The target is the type IV secretion protein Rhs from Psychrobacillus, possibly a single domain of it: MNKLKNAIQNNTFNVDELSEIRKEMADLGITKVYDEALIKIDFGKYLRGLMGDPPSAMINPHAHHILFKKGLGQKQQELVREGQEILRRYGVDPIIGVENLVWAPNAVTGQHSLDALKEVVARLRAIEAIDGDFDDIVETLNDLGDIASTR

The starting binder is a nanobody, numbered sequentially along its chain: QVQLQESGGGLVQAGDSLRLSCTTSGSTFRILGMGWFRQAPGEEREFGASILVNGSTDYADSVKGRFTISRDNAKNTVYLQMNSLKAEDTAVYYCAASRKYSPRTESDFKYWGQGTQVTVSS

Modelled complex:
């Protein structure tokens, strides 16, 4: 797993390839070890390699998961799990997919709040409810990322 | 749905320059690696150039030094600046997009434009 973590944060795999790797690990019943390793990636290094530097004016920027990669406590984790399942159904890897990542300043109020999480999941549910497509998911993530990076 | 539309093709003289544009519809441009391929009559489609989201570029040897790929994320547009054109550059030029990190072959690209004809006469 350390070789995989290093390959991912050094941008050796793309999102589609990593989604296939996780699917293979699901067939083997070992996705927990994979997911736990991926959460520990240096997402600042990862995102910089894939998307370039953060905006120069952004104060103390970090790589932010629009749908959180991990919930704080049981209530948040249940919502995170539901949102992640929706993203995977639409072909977005919720951990390493750049569709779910944005540069955001660390001083943004409410960036990781339960209310922010509820909004993200509600919007994803809404797209699924109308049989939306991948472009609708990405459009919604873009909008939510803009909110997260400026709130 | 991602749709790609090329423009800027035409008839030019050897030694001329030409700039192709490819505009994406939809919300996904910011996450796509972009490329240009070309297909001369009777030949297989071949890689020309690619540009990753972070701005990194790659070129086929046959165009390196003469062609420059660039992207403008604000306009959802990728460009191919073609300088010192030669008769052998005559082809249909295709814009293509990929979610792969370092796409290079035709199978790495999932989204394709309709193509634009470039004809270089002597």
């Amino acid at each position: 797993m350390n070789k995989l973590k290093n390959a991912i944060q050094n941008n050796t795999f793309n999102v589609d390839e990593l989604s296939e790797i996780r699917k293979e690990m699901a067939d083997l019943g070992i996705t927990k070890v994979y997911d736990e390793a991926l959460i520990k990636i240096d997402f600042g290094k990862y995102l910089r390699g894939l998307m370039g530097d953060p905006p120069s004016a952004m104060i103390n920027p970090h790589a932010h998961h629009i749908l959180f990669k991990k919930g704080l406590g049981q209530k948040q984790q249940e919502l995170v799990r539901e949102g992640q399942e929706i993203l995977r159904r639409y072909g977005v890897d919720p951990i390493i997919g750049v569709e779910n990542l944005v540069w955001a300043p660390n001083a943004v109020t409410g960036q990781h709040s339960l209310d922010a999480l509820k909004e993200v999941v509600a919007r994803l549910r809404a797209i699924e409810a109308i049989d939306g497509d991948f472009d609708d998911i990405v459009e919604t993530l873009n909008d939510l990322g803009d909110i997260a990076s400026t709130r | 749905q991602v749709q790609l539309q090329e423009s800027g093709g035409g008839l030019v003289q050897a030694g001329d320059s030409l700039r192709l544009s490819c505009t994406t519809s939809g919300s996904t441009f910011r996450i796509l690696g972009m490329g240009w391929f070309r297909q001369a009559p009777g030949e297989e489609r071949e890689f020309g150039a690619s540009i990753l989201v972070n701005g990194s570029t790659d070129y086929a040897d046959s165009v390196k030094g003469r062609f420059t790929i660039s992207r403008d994320n604000a306009k959802n547009t990728v460009y191919l600046q073609m300088n010192s054109l030669k008769a052998e550059d005559t082809a249909v030029y295709y814009c293509a997009a990929s979610r792969k990190y370092s796409p290079r072959t035709e199978s790495d690209f999932k989204y394709w434009g309709q193509g634009t004809q470039v004809t270089v006469s002597s």

All structures and binding outcomes here are computer predictions, not measurements.

## Trial 1: Positions 27, 31, 53 and 100

The combination p.Ser27Arg/p.Ile31Val/p.Val53Ile/p.Lys100Ile was predicted to be advantageous and became the best design so far. In CDR1, Arg27 gave up serine's contacts with the target's Asp135 and Val138 but formed a salt bridge with Asp136, a natural pairing for this acidic stretch. Val31 stayed against target Val98 and Glu99, trading Phe134 for Val138.

In CDR2, the larger Ile53 reached target Val98 as well as Met51. In CDR3, Ile100 only grazed target Asp16, whereas lysine had rested on Asn14. No single mutation could be credited.

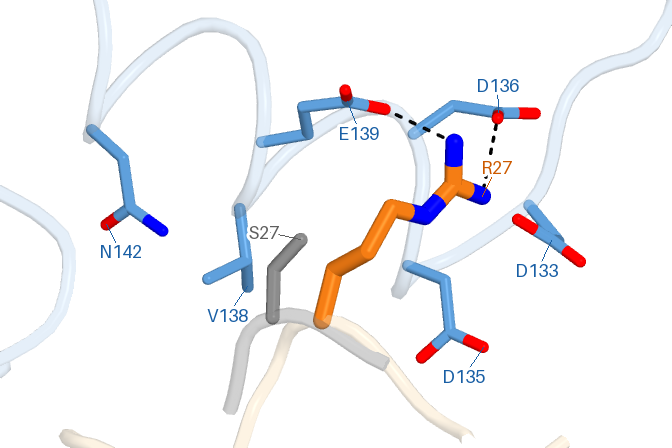
The p.Ser27Arg site, with the old side chain gray, the new one orange and target residues, including Asp135, Asp136 and Glu139, blue. Here and below, any dashes link polar atoms that lie close in one sampled model; the text counts only contacts that most of the models share.

## Trial 2: Position 30

The CDR1 mutation p.Arg30Tyr was predicted to be tolerated, without gain, and was not kept. Arginine had hydrogen-bonded to the target's Asn142 and the backbone of Val98 and Glu99. Tyrosine instead packed against Met51 and Asn142, while the binder's Asn54 and Tyr101 switched partners. The new contacts may have offset the lost bonds.

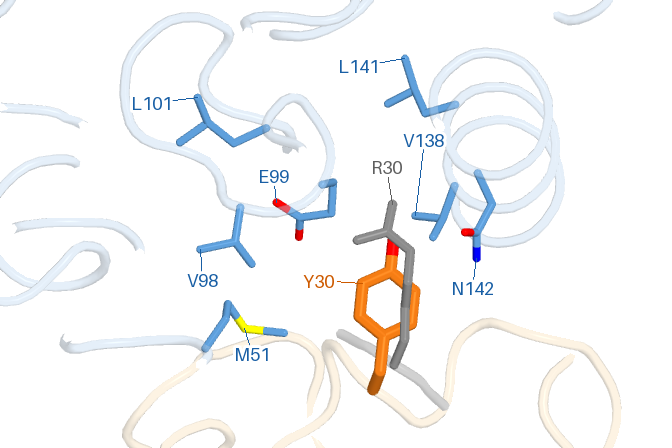
The p.Arg30Tyr site with target Met51, Val98, Glu99 and Asn142.

## Trial 3: Position 31

With p.Val31Leu, the nanobody was predicted to bind worse, so valine stayed. Leucine still touched target Val98 and Glu99 but lost Val138, and the binder's neighboring Arg30 lost its bonds to the target backbone. Leucine branches farther from the main chain than valine or isoleucine, which may have unsettled the loop.

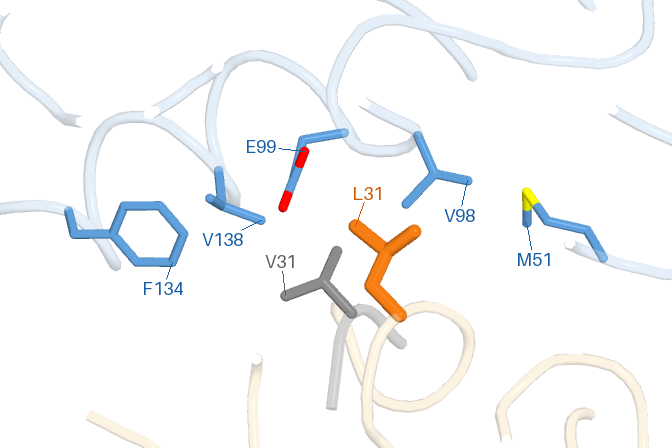
The p.Val31Leu site with target Val98, Glu99 and Val138.

## Trial 4: Positions 27, 30, 101 and 102

The set p.Arg27Ser/p.Arg30Lys/p.Tyr101Pro/p.Ser102Gly was predicted to be highly damaging and was discarded. The variant could not be placed reliably on the target. Previously, the binder's Tyr101 had packed on target Val15 and Leu50, and its backbone and that of Ser102 had bonded to Asp16. Proline lacks both an aromatic ring and a backbone NH, though losing the CDR1 arginines could also have mattered.

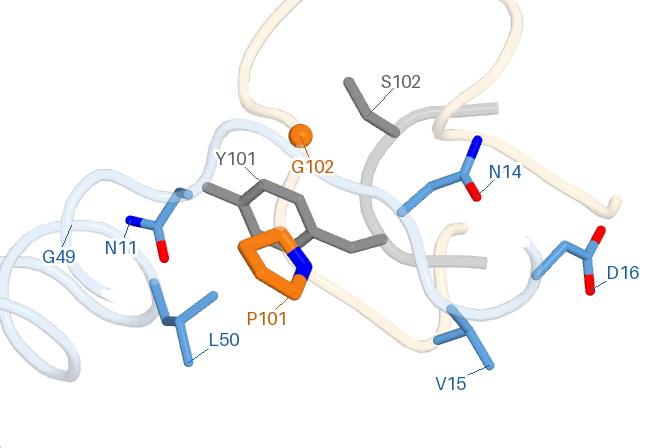
The p.Tyr101Pro/p.Ser102Gly sites with target Val15, Asp16 and Leu50.

## Trial 5: Positions 27, 30, 31 and 54

Predicted binding was far worse for p.Arg27Leu/p.Arg30Lys/p.Val31Ile/p.Asn54Lys, which was dropped. No dependable binding mode emerged. Leucine could not reproduce Arg27's salt bridge to target Asp136, and lysine offers fewer hydrogen-bond donors than Arg30 did. Asn54's bond to the target's Gly49 backbone was also at stake, so the cause remained uncertain.

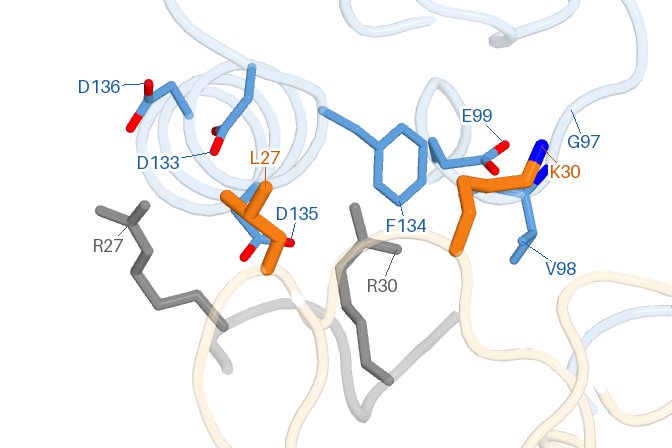
The p.Arg30Lys/p.Arg27Leu sites, overlaid on the earlier design's pose, with target Val98, Glu99 and Asp136.

## Trial 6: Position 101

The CDR3 mutation p.Tyr101Phe was predicted to be advantageous and was carried forward. Removing the hydroxyl cost a hydrogen bond to the target's Gly49 backbone. However, the ring stayed on Val15 and Leu50 and added Asn14, while the backbone bond to Asp16 survived. This largely nonpolar patch apparently valued the ring more than its polar tip.

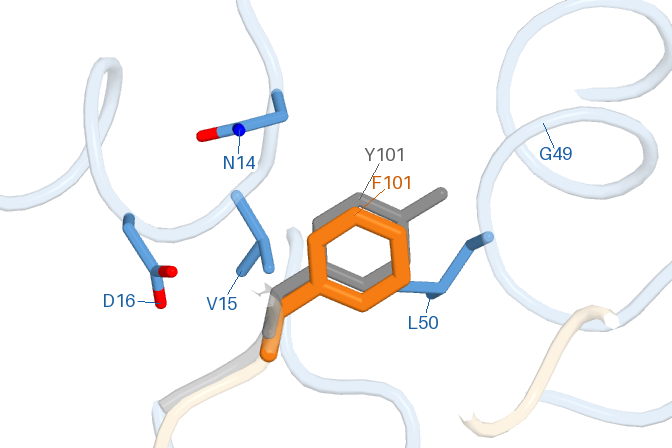
The p.Tyr101Phe site with target Asn14, Val15, Asp16 and Leu50.

## Trial 7: Position 32

The variant carrying p.Leu32Tyr in CDR1 was predicted to bind better and became the best design so far. Leucine had made no consistent target contact, and tyrosine only brushed the target's Phe134 and Asp135. Small contact gains and losses appeared elsewhere. The ring may have supported the loop at the interface edge, but the evidence was thin.

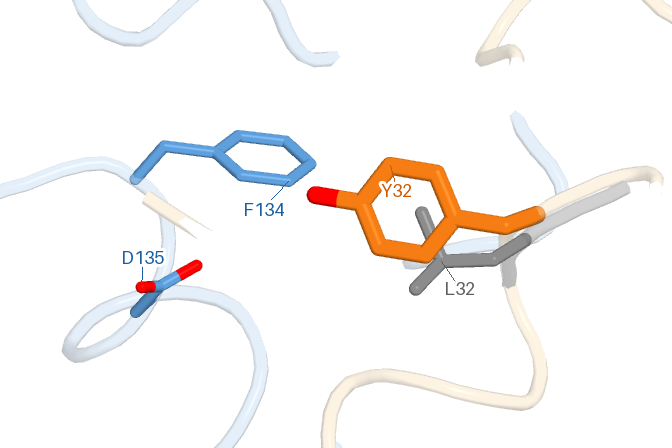
The p.Leu32Tyr site with target Phe134 and Asp135.

## Trial 8: Position 52

In CDR2, p.Leu52Arg was predicted to be advantageous and was retained. Neither residue touched the target consistently, so contacts did not explain the gain. Extra positive charge might have complemented the acidic target surface from a distance.

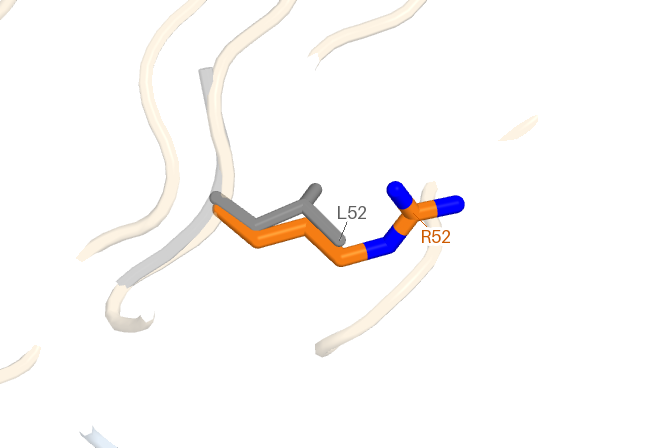
The p.Leu52Arg site, with no target residue near enough to be drawn.

## Trial 9: Position 54

The mutation p.Asn54Tyr was predicted to be severely damaging and was not kept. Asparagine had bonded to the target's Gly49 backbone and packed against Met51, whereas the variant found no credible placement. This CDR2 site probably needed a compact polar side chain.

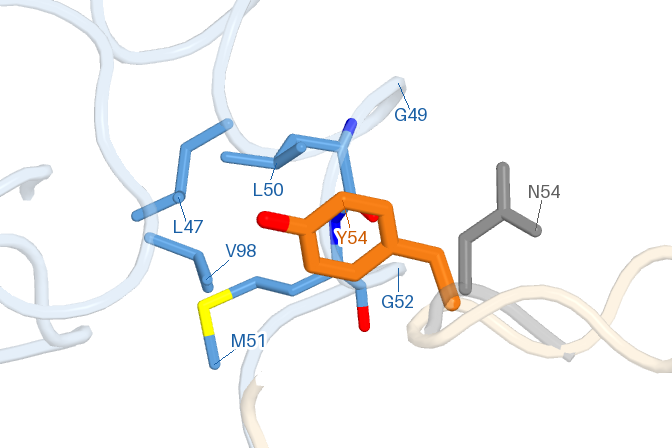
The p.Asn54Tyr site, overlaid on the earlier design's pose, with target Gly49, Leu50 and Met51.

## Trial 10: Positions 27, 30, 99 and 101

Combining p.Arg27Asp/p.Arg30Tyr/p.Arg99Asp/p.Phe101Lys gave far worse predicted binding, and the best design so far stood. The complex could not be modelled with confidence. By this stage, the binder's Arg27 had paired with target Asp143, and its CDR3 Arg99 with target Glu99. Aspartates would be expected to repel those partners, while Lys101 would bring charge to a nonpolar patch.

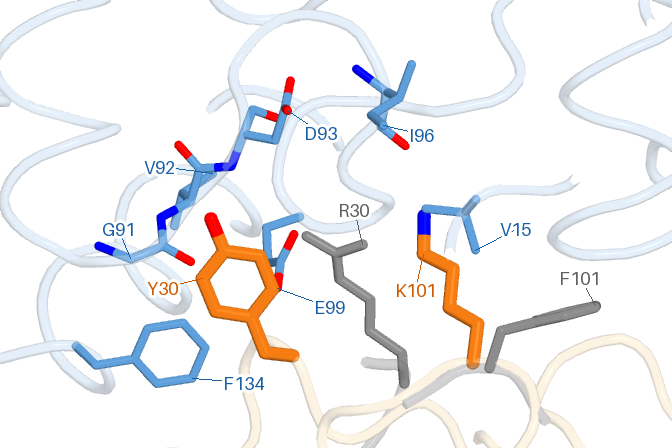
The p.Phe101Lys/p.Arg30Tyr sites, overlaid on the earlier design's pose, with target Val15, Glu99 and Phe134.

## Trial 11: Positions 27, 30, 99 and 100

The set p.Arg27Asp/p.Arg30Leu/p.Arg99Glu/p.Ile100Thr was predicted to be highly damaging and was set aside. Its position on the target was unresolved. Acids again replaced arginines that had formed salt bridges, and leucine could not supply Arg30's side-chain hydrogen bonds. Charge mismatch was plausible, although no mutation was isolated.

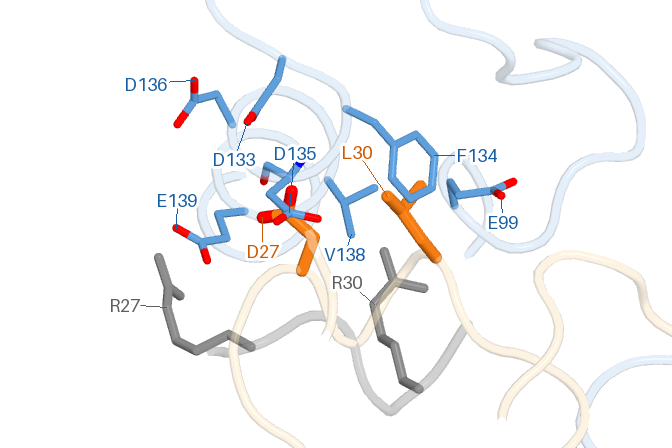
The p.Arg30Leu/p.Arg27Asp sites, overlaid on the earlier design's pose, with target Glu99, Asp135 and Glu139.

## Trial 12: Positions 27, 31, 53 and 100

With p.Arg27Ser/p.Val31Ile/p.Ile53Val/p.Ile100Arg, the nanobody was predicted to bind far worse, and the changes were dropped. No trustworthy arrangement was found. Positions 27, 31 and 53 had returned to their starting residues, removing the arginine that paired with target Asp143 and altering side chains that packed around Val98. Residues workable in the starting design may have fitted poorly among the later mutations.

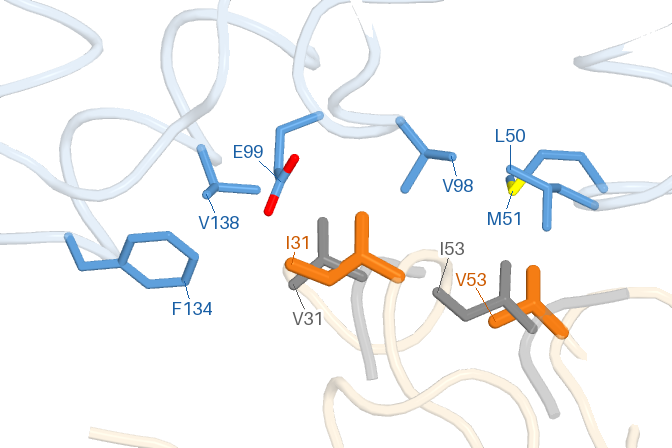
The p.Val31Ile/p.Ile53Val sites with target Met51, Val98, Glu99 and Phe134.

## Trial 13: Position 54

On its own, p.Asn54Lys was predicted to be severely damaging, so asparagine remained. The nanobody docked differently, with lysine far from the target's Gly49 and Met51 and forming salt bridges with Asp133 and Asp136. Those bridges evidently did not compensate for the original arrangement. Like tyrosine, lysine was probably too large for asparagine's site.

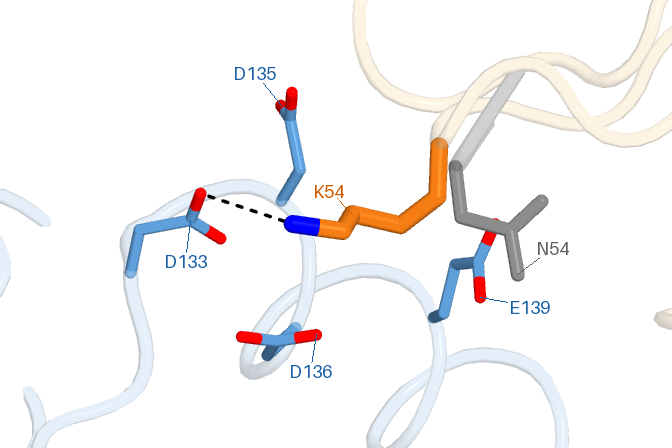
The p.Asn54Lys site, with the old binder overlaid on the new pose, beside target Asp133, Asp136 and Glu139.

## Trial 14: Position 100

The mutation p.Ile100Arg was predicted to be tolerated, leaving the best design so far unchanged. Isoleucine had scarcely touched target Asp16, while arginine formed salt bridges with Asp16 and Glu20. Such pairs at an interface edge may barely repay the cost of shedding water. The result also suggested that Arg100 alone did not explain trial 12.

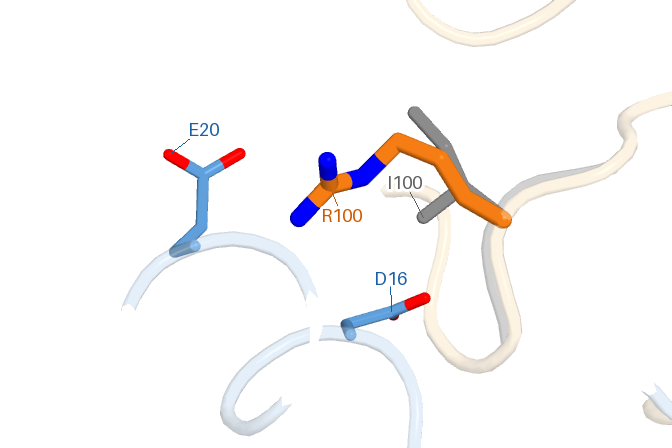
The p.Ile100Arg site with target Asp16 and Glu20.

## Trial 15: Position 101

Predicted binding was far worse with p.Phe101Leu, and phenylalanine was kept. Leucine held on to target Leu50 and touched Asn11 but lost Asn14 and Val15. The backbone bonds from binder positions 101 and 102 to target Asp16 also vanished. Hydrophobicity alone seemed insufficient, and a broad, flat ring probably held CDR3 in place.

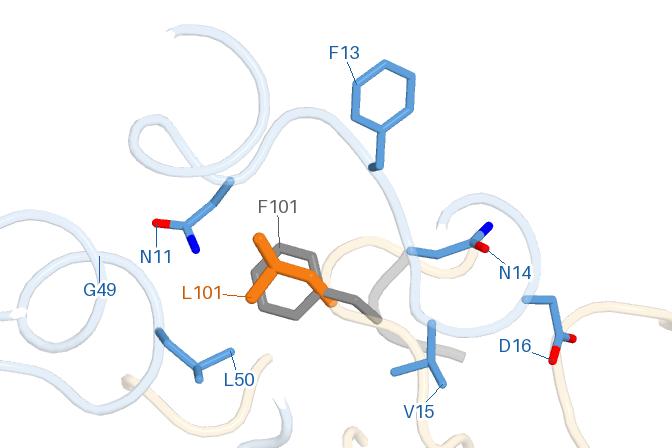
The p.Phe101Leu site with target Asn11, Asn14, Val15, Asp16 and Leu50.

## Trial 16: Positions 28, 31, 32 and 99

The combination p.Thr28Ala/p.Val31Met/p.Tyr32Phe/p.Arg99Ser was predicted to be highly damaging and was not adopted. It yielded no reliable complex. The binder's Thr28 had packed on target Asp135 and Val138, while Arg99 had engaged Glu99, Phe134 and the Gly91 backbone. Shortening both probably removed support, and methionine may have crowded position 31.

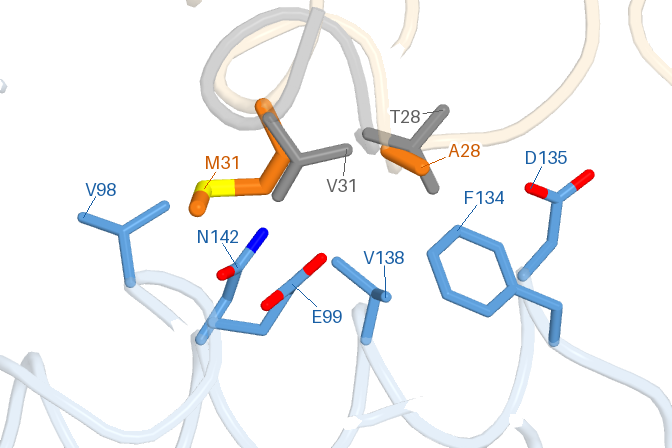
The p.Val31Met/p.Thr28Ala sites with target Val98, Phe134, Asp135 and Val138.

## Trial 17: Positions 28, 32, 53 and 99

The variant p.Thr28Ile/p.Tyr32Lys/p.Ile53Leu/p.Arg99Thr was predicted to bind far worse and was discarded. The nanobody shifted, leaving Ile28 and Thr99 without lasting contacts and Leu53 only skimming target Leu50, Met51 and Val98. Lys32 took over the salt bridge to target Glu99, but apparently could not make up for the combined losses.

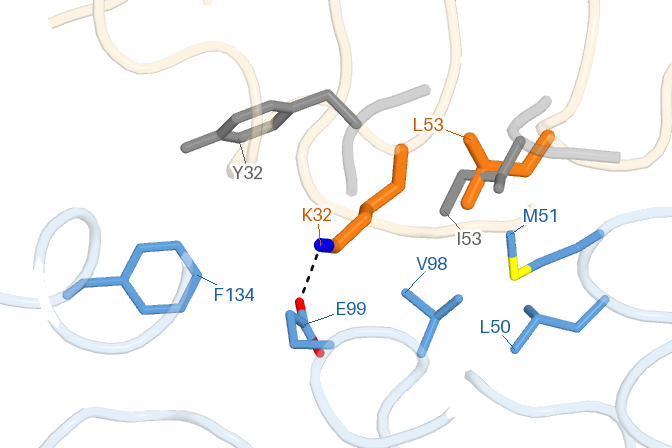
The p.Ile53Leu/p.Tyr32Lys sites with target Met51, Val98, Glu99 and Phe134.

## What the predictions favor

The best design overall came from trial 8 and carried p.Ser27Arg/p.Ile31Val/p.Leu32Tyr/p.Leu52Arg/p.Val53Ile/p.Lys100Ile/p.Tyr101Phe. It was predicted to bind far better than the start, with a confidently modelled interface.

Its sequence was: QVQLQESGGGLVQAGDSLRLSCTTSGRTFRVYGMGWFRQAPGEEREFGASIRINGSTDYADSVKGRFTISRDNAKNTVYLQMNSLKAEDTAVYYCAASRIFSPRTESDFKYWGQGTQVTVSS

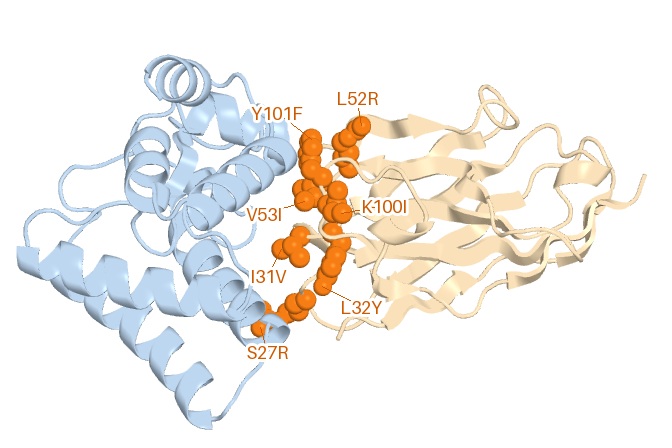
The final complex, with the target pale blue, the binder pale orange and side chains that differ from the start as orange spheres.

The clearest preferences were at binder positions 54 and 101. The predictions favored compact, polar Asn54 against the target's Gly49 and Met51, and aromatic Phe101 on Val15 and Leu50, with the adjoining CDR3 backbone bonded to Asp16.

They also favored Arg27 and Arg99 facing the target's acidic residues, and beta-branched Thr28, Val31 and Ile53 packing around Val138, Val98 and Met51, though this evidence came mostly from combined mutations. Arg30 bonded to the target backbone but could give way to tyrosine, and position 100 accepted isoleucine or arginine. Tyr32 and Arg52 helped in the predictions despite little or no contact.

The predictions argued against large residues at 54, leucine at 31 or 101, and combinations that stripped or reversed the charge at 27 or 99. New salt bridges were no guarantee of a predicted gain, especially when the nanobody moved to form them.